# Side-chain replacements in an antibody Fv designed against an M-phase inducer phosphatase

The target was an M-phase inducer phosphatase from Lophotrochozoa, possibly a single domain of the protein. Its site combined a largely basic helical surface with neighbouring loops bearing aromatic and acidic side chains.

Target sequence: EQTNLIADFSKPYCLPLIERGKHSDLKAITHQTLVDVLRGGYSEVVGRYTIVDCRYPYEYEGGHIKGAINLYTKQAVINELMYNSNEYLSRERNKRSIIIFHCEFSSERGPKMNRYLRNRDREANGDNYPQLVYPEIYLLEHGYKEFFQHHRCHCTPASYVPMLDERY

Starting Fv: VH: QVQLVQSGPEVKKPGTSMKISCKASGFTFADLFIQWVRQARGQRLEWIGWINANDGKTNYAQKFQERVTITRDMSTSTAYMELSSLRSEDTAVYYCAANFSESTFLPYWGQGTLVTVSS VL: DIQMTQSPSSLSASVGDRVTITCRASQSTFADLNWYQQKPGRAPKLLIYADDTLKSGVPSRFSGSGSGTDFTLTISSLQPEDFATYYCQQDYDGRITFGQGTKLEIK

Computed backbone of the complex, before any changes:
């Protein structure tokens, strides 16, 4: 029957997945699950997690999830996560390295980058299919807006600047 | 290495059904979406639908929703497309194509299957 | 569904020419735009994905550009093997749409 294995087929996803997320091809998590990750609730299994904020710099500077990095172009994603991958992989042999993408609502920009990283990873590892540098990638459902509304204490600054803010 | 091989040409009468197979090799079949695309002589590519081999979920173009059924067999790594109530305008080359999960592009294509609908 | 309109529908060009083919989506969706080459009797071949990323093994004379609703495929110096029909494609919300094609013929 159906299995919920990460993309190299080695093991199940370690974070609880939203059963019917907006993007059926992507694996999405809730804001509560992400907070559990931030608080170390998965530290026995996850050795490295990276939150990628795909919003424009002014949105990111106006408030973002603590510890998130801002990668808003396809080239930046590849330069950092593929060409500089050692910075984002667990140093503990038996623990996972996970990537969590989001944007403002996680409806467009975040899903696009999520797919792009996976596609470039597949192409780079074509001779070694199904191996991947990042077999376990998640999308934060509903993006930074929803996360900020529920978890201001995990944001820095604790505020929110929308993409369509007239000041920018 | 990585291949999609389709069943052979068919000649069908109007009002009947046809079913084409598409066998994948060189992949973990559960990793694939299998797409179906047709092309009448001299015409554009027309998307019919896909199946997610992992869970068997399908998505069909509205034009074909009432007549198409896409299925798969995990044990043989084969997808099938059945089109019912055939008409002469269904005469076309039918392609299967495959993409990995989360891909929005189609890097792997079968050789095509000519289906001719005539009385 | 998104409609994809290519321009021109056909063109004639000489070996060595710079060729530009455009694709317009009926609305902006942030969906990736992909380009394919198809020769008679053959399945389409992927050239460019994600608007501007060259598929591995495709010659560097091919390039893609654009965003939003307007996208362009460019062949910087046309070669004999480039005479074919070219298609743009998007996948929006799990639904795939192709442009009507642009036939490139030798002059």
């Amino acid at each position: 029957e159906q299995t919920n294995l990460i993309a190299d087929f080695s093991k199940p996803y370690c974070l609880p997945l939203i059963e019917r997320g907006k993007h059926s091809d992507l694996k999405a998590i809730t804001h509560q699950t992400l907070v559990d990750v931030l608080r170390g609730g998965y530290s026995e299994v996850v050795g490295r997690y990276t939150i990628v904020d795909c919003r424009y710099p002014y949105e990111y500077e106006g408030g973002h999830i603590k510890g998130a990095i801002n990668l808003y172009t396809k080239q930046a994603v590849i330069n950092e996560l593929m060409y500089n991958s050692n910075e984002y992989l667990s140093r503990e042999r038996n623990k996972r390295s996970i990537i969590i993408f989001h944007c403002e609502f996680s409806s467009e920009r975040g899903p696009k980058m999520n797919r792009y990283l996976r596609n470039r990873d597949r192409e780079a590892n074509g001779d070694n299919y199904p191996q991947l540098v990042y077999p376990e990638i998640y999308l934060l459902e509903h993006g930074y807006k929803e996360f900020f509304q529920h978890h201001r204490c995990h944001c820095t600054p604790a505020s929110y600047v929308p993409m369509l803010d007239e000041r920018y | 290495q990585v291949q999609l091989v389709q069943s052979g040409p068919e000649v069908k009468k109007p009002g009947t059904s046809m079913k084409i197979s598409c066998k994948a090799s060189g992949f973990t079949f559960a990793d694939l979406f299998i797409q179906w695309v047709r092309q009448a002589r001299g015409q554009r590519l027309e998307w019919i639908g896909w199946i997610n081999a992992n869970d068997g979920k399908t998505n069909y173009a509205q034009k074909f929703q009432e007549r198409v059924t896409i299925t798969r067999d995990m044990s043989t790594s084969t997808a099938y497309m059945e089109l019912s109530s055939l008409r002469s305008e269904d005469t076309a080359v039918y392609y299967c194509a495959a993409n990995f999960s989360e891909s929005t592009f189609l890097p792997y294509w079968g050789q095509g299957t000519l289906v001719t609908v005539s009385s | 569904d998104i409609q994809m309109t290519q321009s021109p529908s056909s063109l004639s060009a000489s070996v060595g020419d710079r060729v530009t083919i455009t694709c317009r989506a009926s609305q902006s969706t942030f969906a990736d735009l992909n380009w394919y080459q198809q020769k008679p009797g053959r399945a389409p071949k992927l050239l460019i994905y994600a608007d501007d990323t060259l598929k591995s093994g495709v010659p560097s004379r091919f390039s893609g550009s654009g965003s939003g609703t307007d996208f362009t495929l460019t062949i910087s110096s046309l070669q004999p093997e480039d005479f074919a029909t070219y298609y743009c494609q998007q996948d929006y919300d799990g639904r795939i749409t192709f442009g009507q094609g642009t036939k490139l013929e030798i002059k």

Residues are numbered sequentially along each chain, without an antibody numbering scheme. Binder residues are marked VH or VL, and unmarked residues belong to the target. All structures and effects on binding were computational predictions, and none was measured.

## 1. VH Asp31 and VL Phe30

The first mutant carried arginine in place of VH Asp31 and tyrosine in place of VL Phe30. In CDR-H1, the aspartate had packed against Phe9, formed a salt bridge with Arg122 and hydrogen-bonded to Tyr129. In CDR-L1, the phenylalanine had rested on Glu108, its backbone hydrogen-bonded to Lys112.

After these replacements, the binder showed a large loss in predicted affinity relative to the starting design. No reliable pose emerged, and both were discarded. Repulsion between the new arginine and Arg122 was plausible, but neither replacement could be blamed individually.

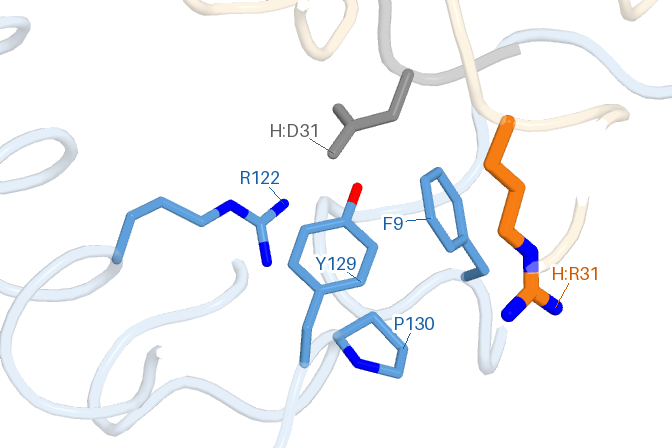
Arginine (orange) in place of VH Asp31 (gray), with target Phe9, Arg122, Tyr129 and Pro130 in blue. The close-ups each come from a single predicted structure, whose polar contacts are dashed; a bond that most other predictions lack is treated as absent in the text.

## 2. VH Asp31

Valine was tested alone in place of VH Asp31, the partner of Phe9, Arg122 and Tyr129. This mutant showed greatly reduced binding in the prediction and was dropped. It could not be placed with confidence. The branched, nonpolar side chain could provide neither hydrogen bond nor salt bridge, suggesting that the position needed polar character.

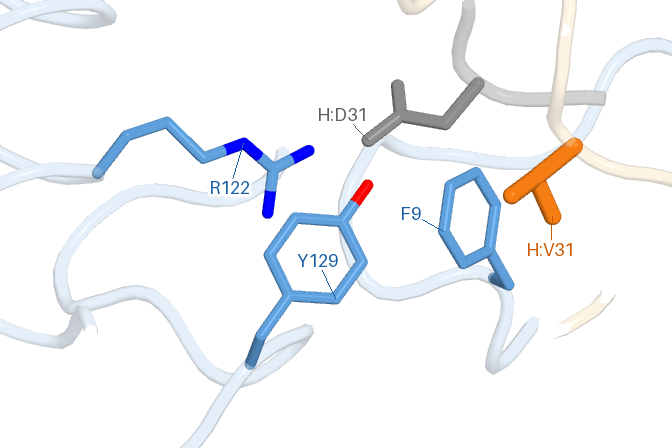
Valine in place of VH Asp31, with target Phe9, Arg122 and Tyr129.

## 3. VL Phe30 and VL Thr53

This mutant combined glutamine in place of VL Phe30, which had contacted Glu108 and Lys112, with leucine in place of VL Thr53. The CDR-L2 threonine had hydrogen-bonded to Tyr116 and lain against both Tyr116 and Arg120.

The pair was predicted to perform far worse than the starting design and was not retained. The binding mode became uncertain. Loss of the aromatic ring, the threonine hydroxyl or both could have been responsible.

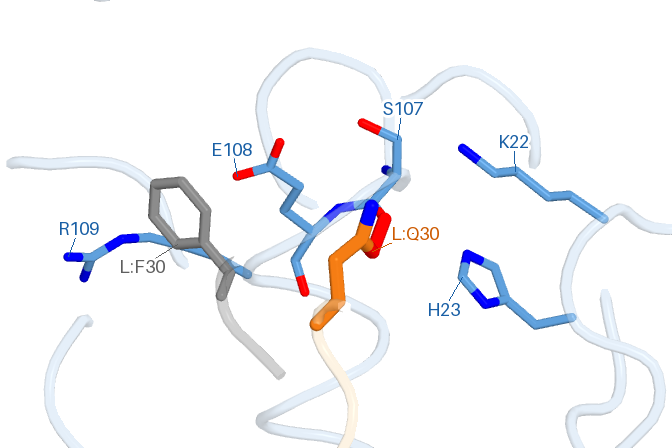
Glutamine in place of VL Phe30, with target Lys22, His23, Ser107, Glu108 and Arg109.

## 4. VL Phe30

Lysine was introduced in place of VL Phe30, whose ring had lain against Glu108. Predicted affinity fell sharply, leaving the starting design as the best so far. No dependable pose was obtained. Although lysine might have paired with Glu108, it sacrificed a flat packing surface and added positive charge near Arg109 and Lys112, either of which may have outweighed that opportunity.

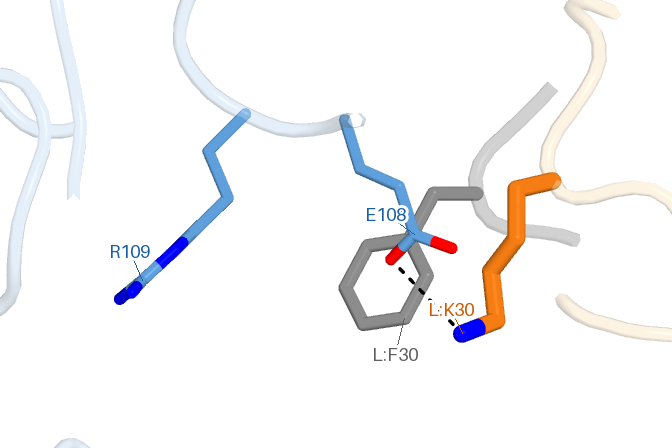
Lysine in place of VL Phe30, with target Glu108 and Arg109.

## 5. VH Ser101 and VH Ser103

CDR-H3 received proline in place of VH Ser101, which had no consistent target contact, and aspartate in place of VH Ser103, which had hydrogen-bonded to Asn119. On this prediction, the replacements made binding much stronger, and the mutant became the best design so far.

The proline packed against Asp25, and the aspartate preserved the bond to Asn119. Between them, VH Glu102 gained a salt bridge with Arg122, while VL Tyr49 lost its packing against Arg120. Proline may have restrained the loop, and the added negative charge may have suited the basic helix, but their contributions were not separated.

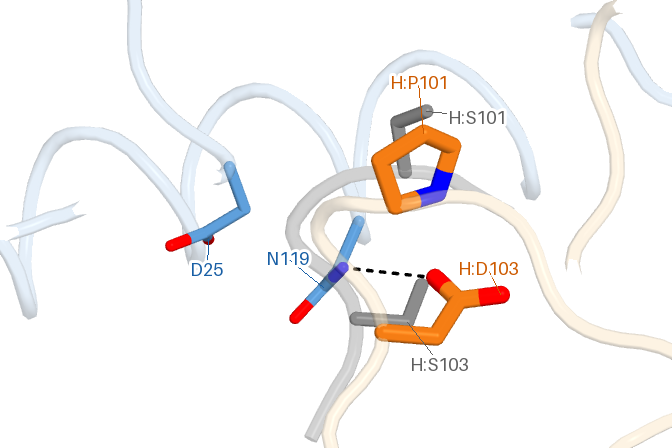
Proline in place of VH Ser101 and aspartate in place of VH Ser103, with target Asp25 and Asn119.

## 6. VL Thr53

Phenylalanine was put in place of VL Thr53, which had packed against and hydrogen-bonded to Tyr116. The computed effect was a steep reduction in binding relative to the best design so far, so threonine stayed. The model found no convincing pose. Like the earlier leucine, phenylalanine added bulk and lacked a hydroxyl, suggesting that a small polar residue fitted best here.

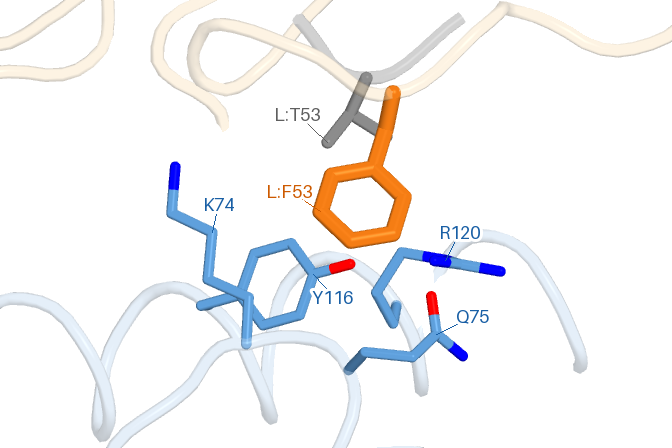
Phenylalanine in place of VL Thr53, with target Lys74, Gln75, Tyr116 and Arg120.

## 7. VH Thr28

This mutant had isoleucine in place of VH Thr28, a CDR-H1 residue that had touched Phe9 and hydrogen-bonded through its backbone to Tyr129. The binder gained predicted affinity and became the best design so far.

Isoleucine kept the backbone bond and packed against Phe9, Tyr129 and Pro130. Because that bond did not require the threonine hydroxyl, a larger aliphatic side chain could probably cover this hydrophobic patch at little cost.

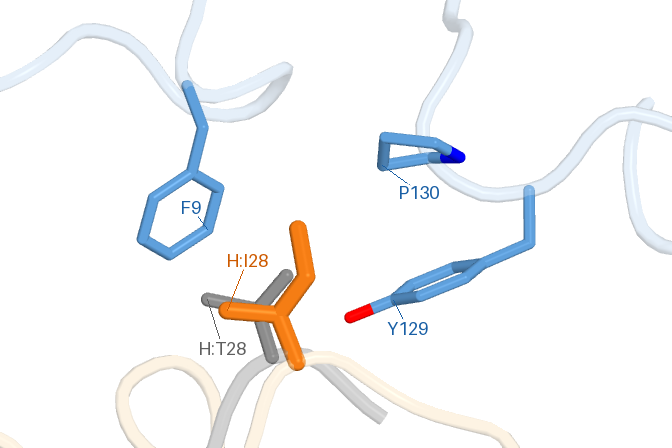
Isoleucine in place of VH Thr28, with target Phe9, Tyr129 and Pro130.

## 8. VH Asp31 and VL Ser56

Serine in place of VH Asp31 was combined with glycine in place of VL Ser56. The aspartate had engaged Phe9, Arg122 and Tyr129, and the CDR-L2 serine had made a backbone hydrogen bond to Glu123. Modelled binding was essentially unchanged, and neither replacement was adopted.

The new serine retained the Phe9 contact and Tyr129 hydrogen bond without the salt bridge, while glycine maintained the backbone bond. Given the valine result, small size and hydrogen bonding may have mattered more than charge at VH 31. However, this mutant was built on a later design, in which VH Glu102 had also come to pair with Arg122.

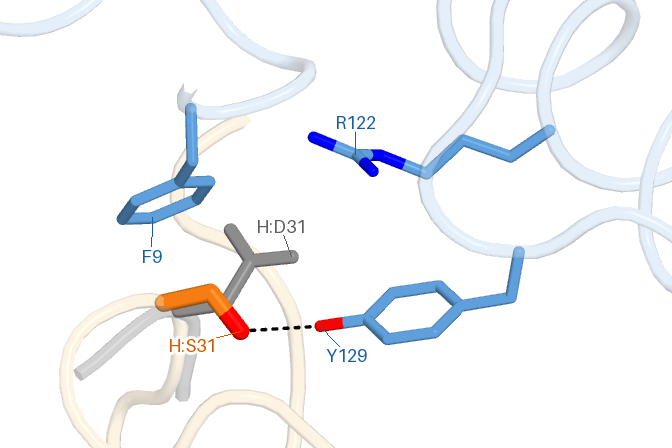
Serine in place of VH Asp31, with target Phe9, Arg122 and Tyr129.

## 9. VH Gly26

Histidine was placed in CDR-H1 in place of VH Gly26, which had only grazed Tyr129. The mutant was predicted to perform on par with the best design so far and was not carried forward. Histidine made similarly marginal contact, probably because the position lay at the rim of the interface.

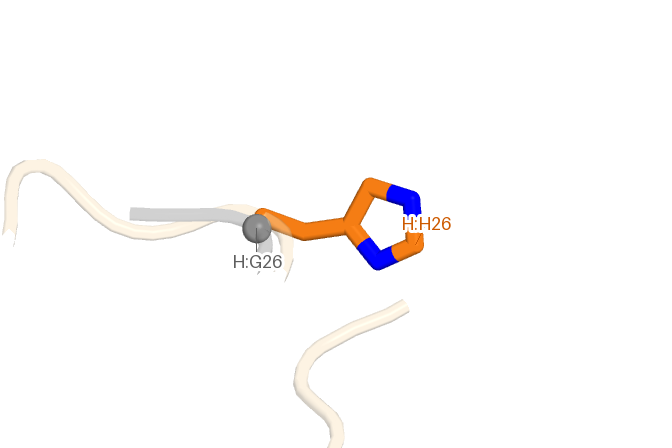
Histidine in place of VH Gly26, with no target residue near enough to be drawn.

## 10. VL Tyr49

The framework received glutamine in place of VL Tyr49, which had packed against Tyr116, Asn119 and Glu123 and hydrogen-bonded to Glu123. Predicted affinity was reduced, and tyrosine was kept.

Glutamine made only a hydrogen bond to Asn119. VL Thr53 also lost its packing against Tyr116, and VL Ser56 its backbone bond to Glu123. The tyrosine therefore appeared to help seat the adjacent CDR-L2 as well as making contacts of its own.

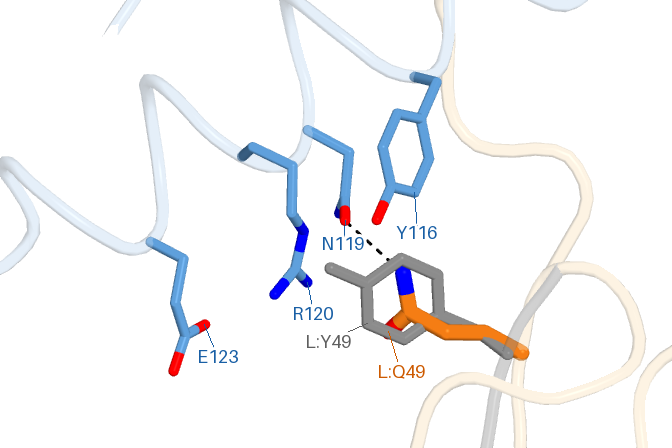
Glutamine in place of VL Tyr49, with target Tyr116, Asn119, Arg120 and Glu123.

## 11. VH Asn99

Lysine was introduced in place of VH Asn99, a CDR-H3 residue without a persistent target contact. On this prediction, binding became stronger, making the mutant the best design so far. The lysine had no persistent target contact either, so the contacts did not explain the gain.

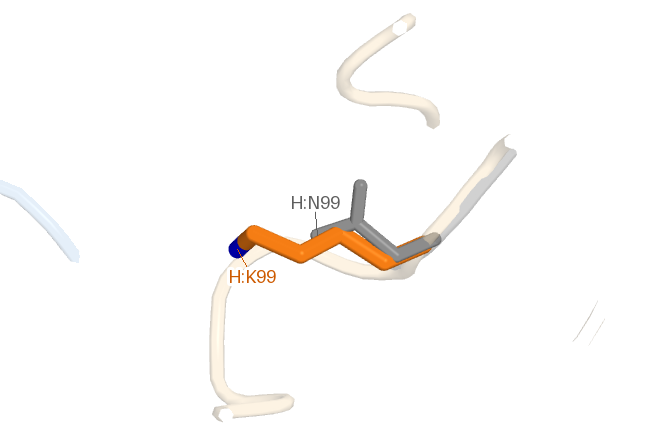
Lysine in place of VH Asn99, with no target residue near enough to be drawn.

## 12. VH Pro101

This mutant carried asparagine in place of VH Pro101, which by then only brushed Asp25 and Arg122. The computed effect on binding was comparable to that of proline, which was retained.

Asparagine packed against Asp25 and hydrogen-bonded to its backbone. This bond may have offset lost loop rigidity, or the position may simply have been permissive. Proline itself did not appear essential in this design.

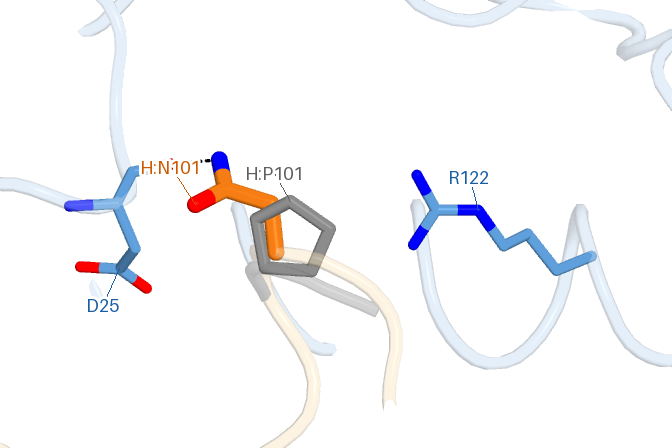
Asparagine in place of VH Pro101, with target Asp25 and Arg122.

## 13. VL Asp32

Tyrosine was tested in place of VL Asp32, the CDR-L1 residue that had formed a salt bridge with Lys112. The binder showed parity in predicted affinity with the best design so far, and aspartate remained.

Tyrosine packed against Lys74 and Lys112 and hydrogen-bonded to the Lys112 backbone, while VL Tyr49 lost its packing against Asn119. Aromatic contact with the long lysine side chains seemed to compensate roughly for the missing salt bridge.

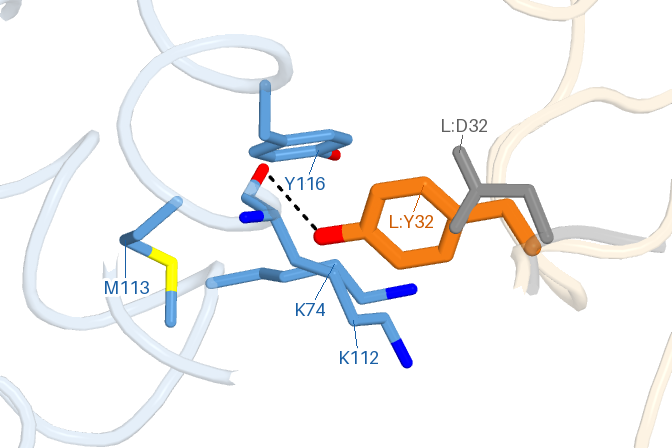
Tyrosine in place of VL Asp32, with target Lys74, Lys112, Met113 and Tyr116.

## 14. VL Tyr49

Tryptophan was put in place of VL Tyr49, which in this design had rested against Asn119 and hydrogen-bonded to Glu123. The mutant showed reduced binding in the model and was set aside.

The indole packed against Tyr116, Asn119 and Arg120, but the Glu123 hydrogen bond disappeared, as did the bond between VH Asp103 and Asn119. Both glutamine and tryptophan thus lost the Glu123 bond and disturbed nearby contacts, suggesting that the size and hydroxyl of tyrosine suited this position.

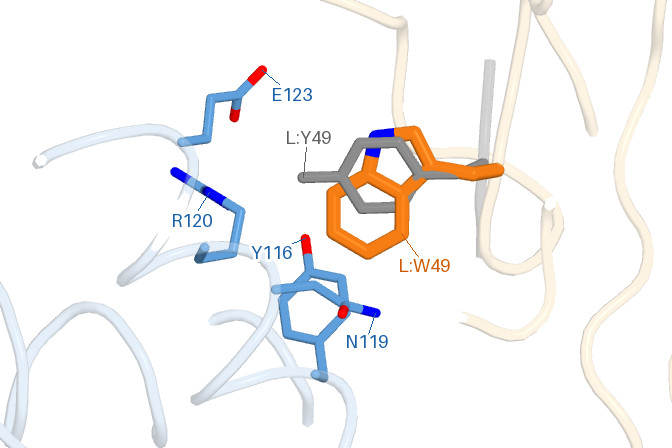
Tryptophan in place of VL Tyr49, with target Tyr116, Asn119, Arg120 and Glu123.

## Overall best design and preferences of the target

The best design was mutant 11, with isoleucine in place of VH Thr28, lysine in place of VH Asn99, proline in place of VH Ser101 and aspartate in place of VH Ser103. Its interface was modelled with confidence, and its predicted binding far exceeded that of the starting Fv.

Final Fv: VH: QVQLVQSGPEVKKPGTSMKISCKASGFIFADLFIQWVRQARGQRLEWIGWINANDGKTNYAQKFQERVTITRDMSTSTAYMELSSLRSEDTAVYYCAAKFPEDTFLPYWGQGTLVTVSS VL: DIQMTQSPSSLSASVGDRVTITCRASQSTFADLNWYQQKPGRAPKLLIYADDTLKSGVPSRFSGSGSGTDFTLTISSLQPEDFATYYCQQDYDGRITFGQGTKLEIK

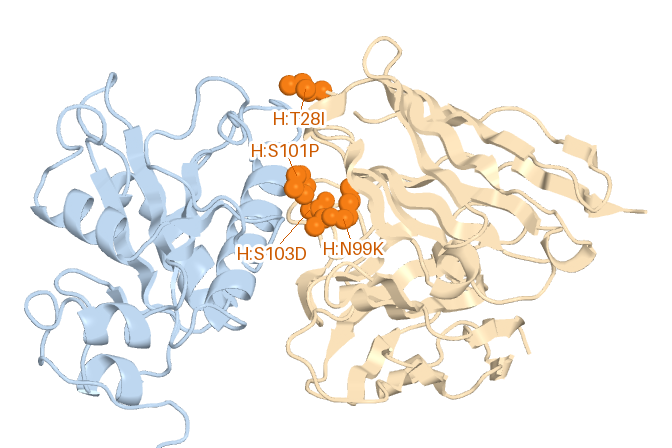
The final complex, with the target in pale blue, the binder in pale orange and side chains that differ from the start as orange spheres.

In VH, the predictions favored an aliphatic residue at position 28 against Phe9 and Pro130, and a small hydrogen-bonding residue at 31 beside Tyr129. They also favored a CDR-H3 combining Lys99, proline or asparagine at 101, and aspartate at 103 facing Asn119.

In VL, they favored keeping phenylalanine at 30 against Glu108, tyrosine at 49 bonded to Glu123, and threonine at 53 bonded to Tyr116. Position 32 accepted aspartate or tyrosine beside Lys112.

Several residues contributed modelled contacts but were never varied. VH Glu102 paired with Arg118 and Arg122, VL Asp51 with Lys112, and VL Asp52 with Lys74. VH Phe100 packed against Arg122 and Tyr129, VH Phe105 against Asn119, and VL Ala50 against Tyr116.

Overall, the predictions favored acidic and aromatic groups along the basic helical surface, with hydrophobic packing at the Phe9 patch. They argued against valine and possibly arginine at VH 31, lysine at VL 30, bulky nonpolar residues at VL 53, and glutamine or tryptophan at VL 49.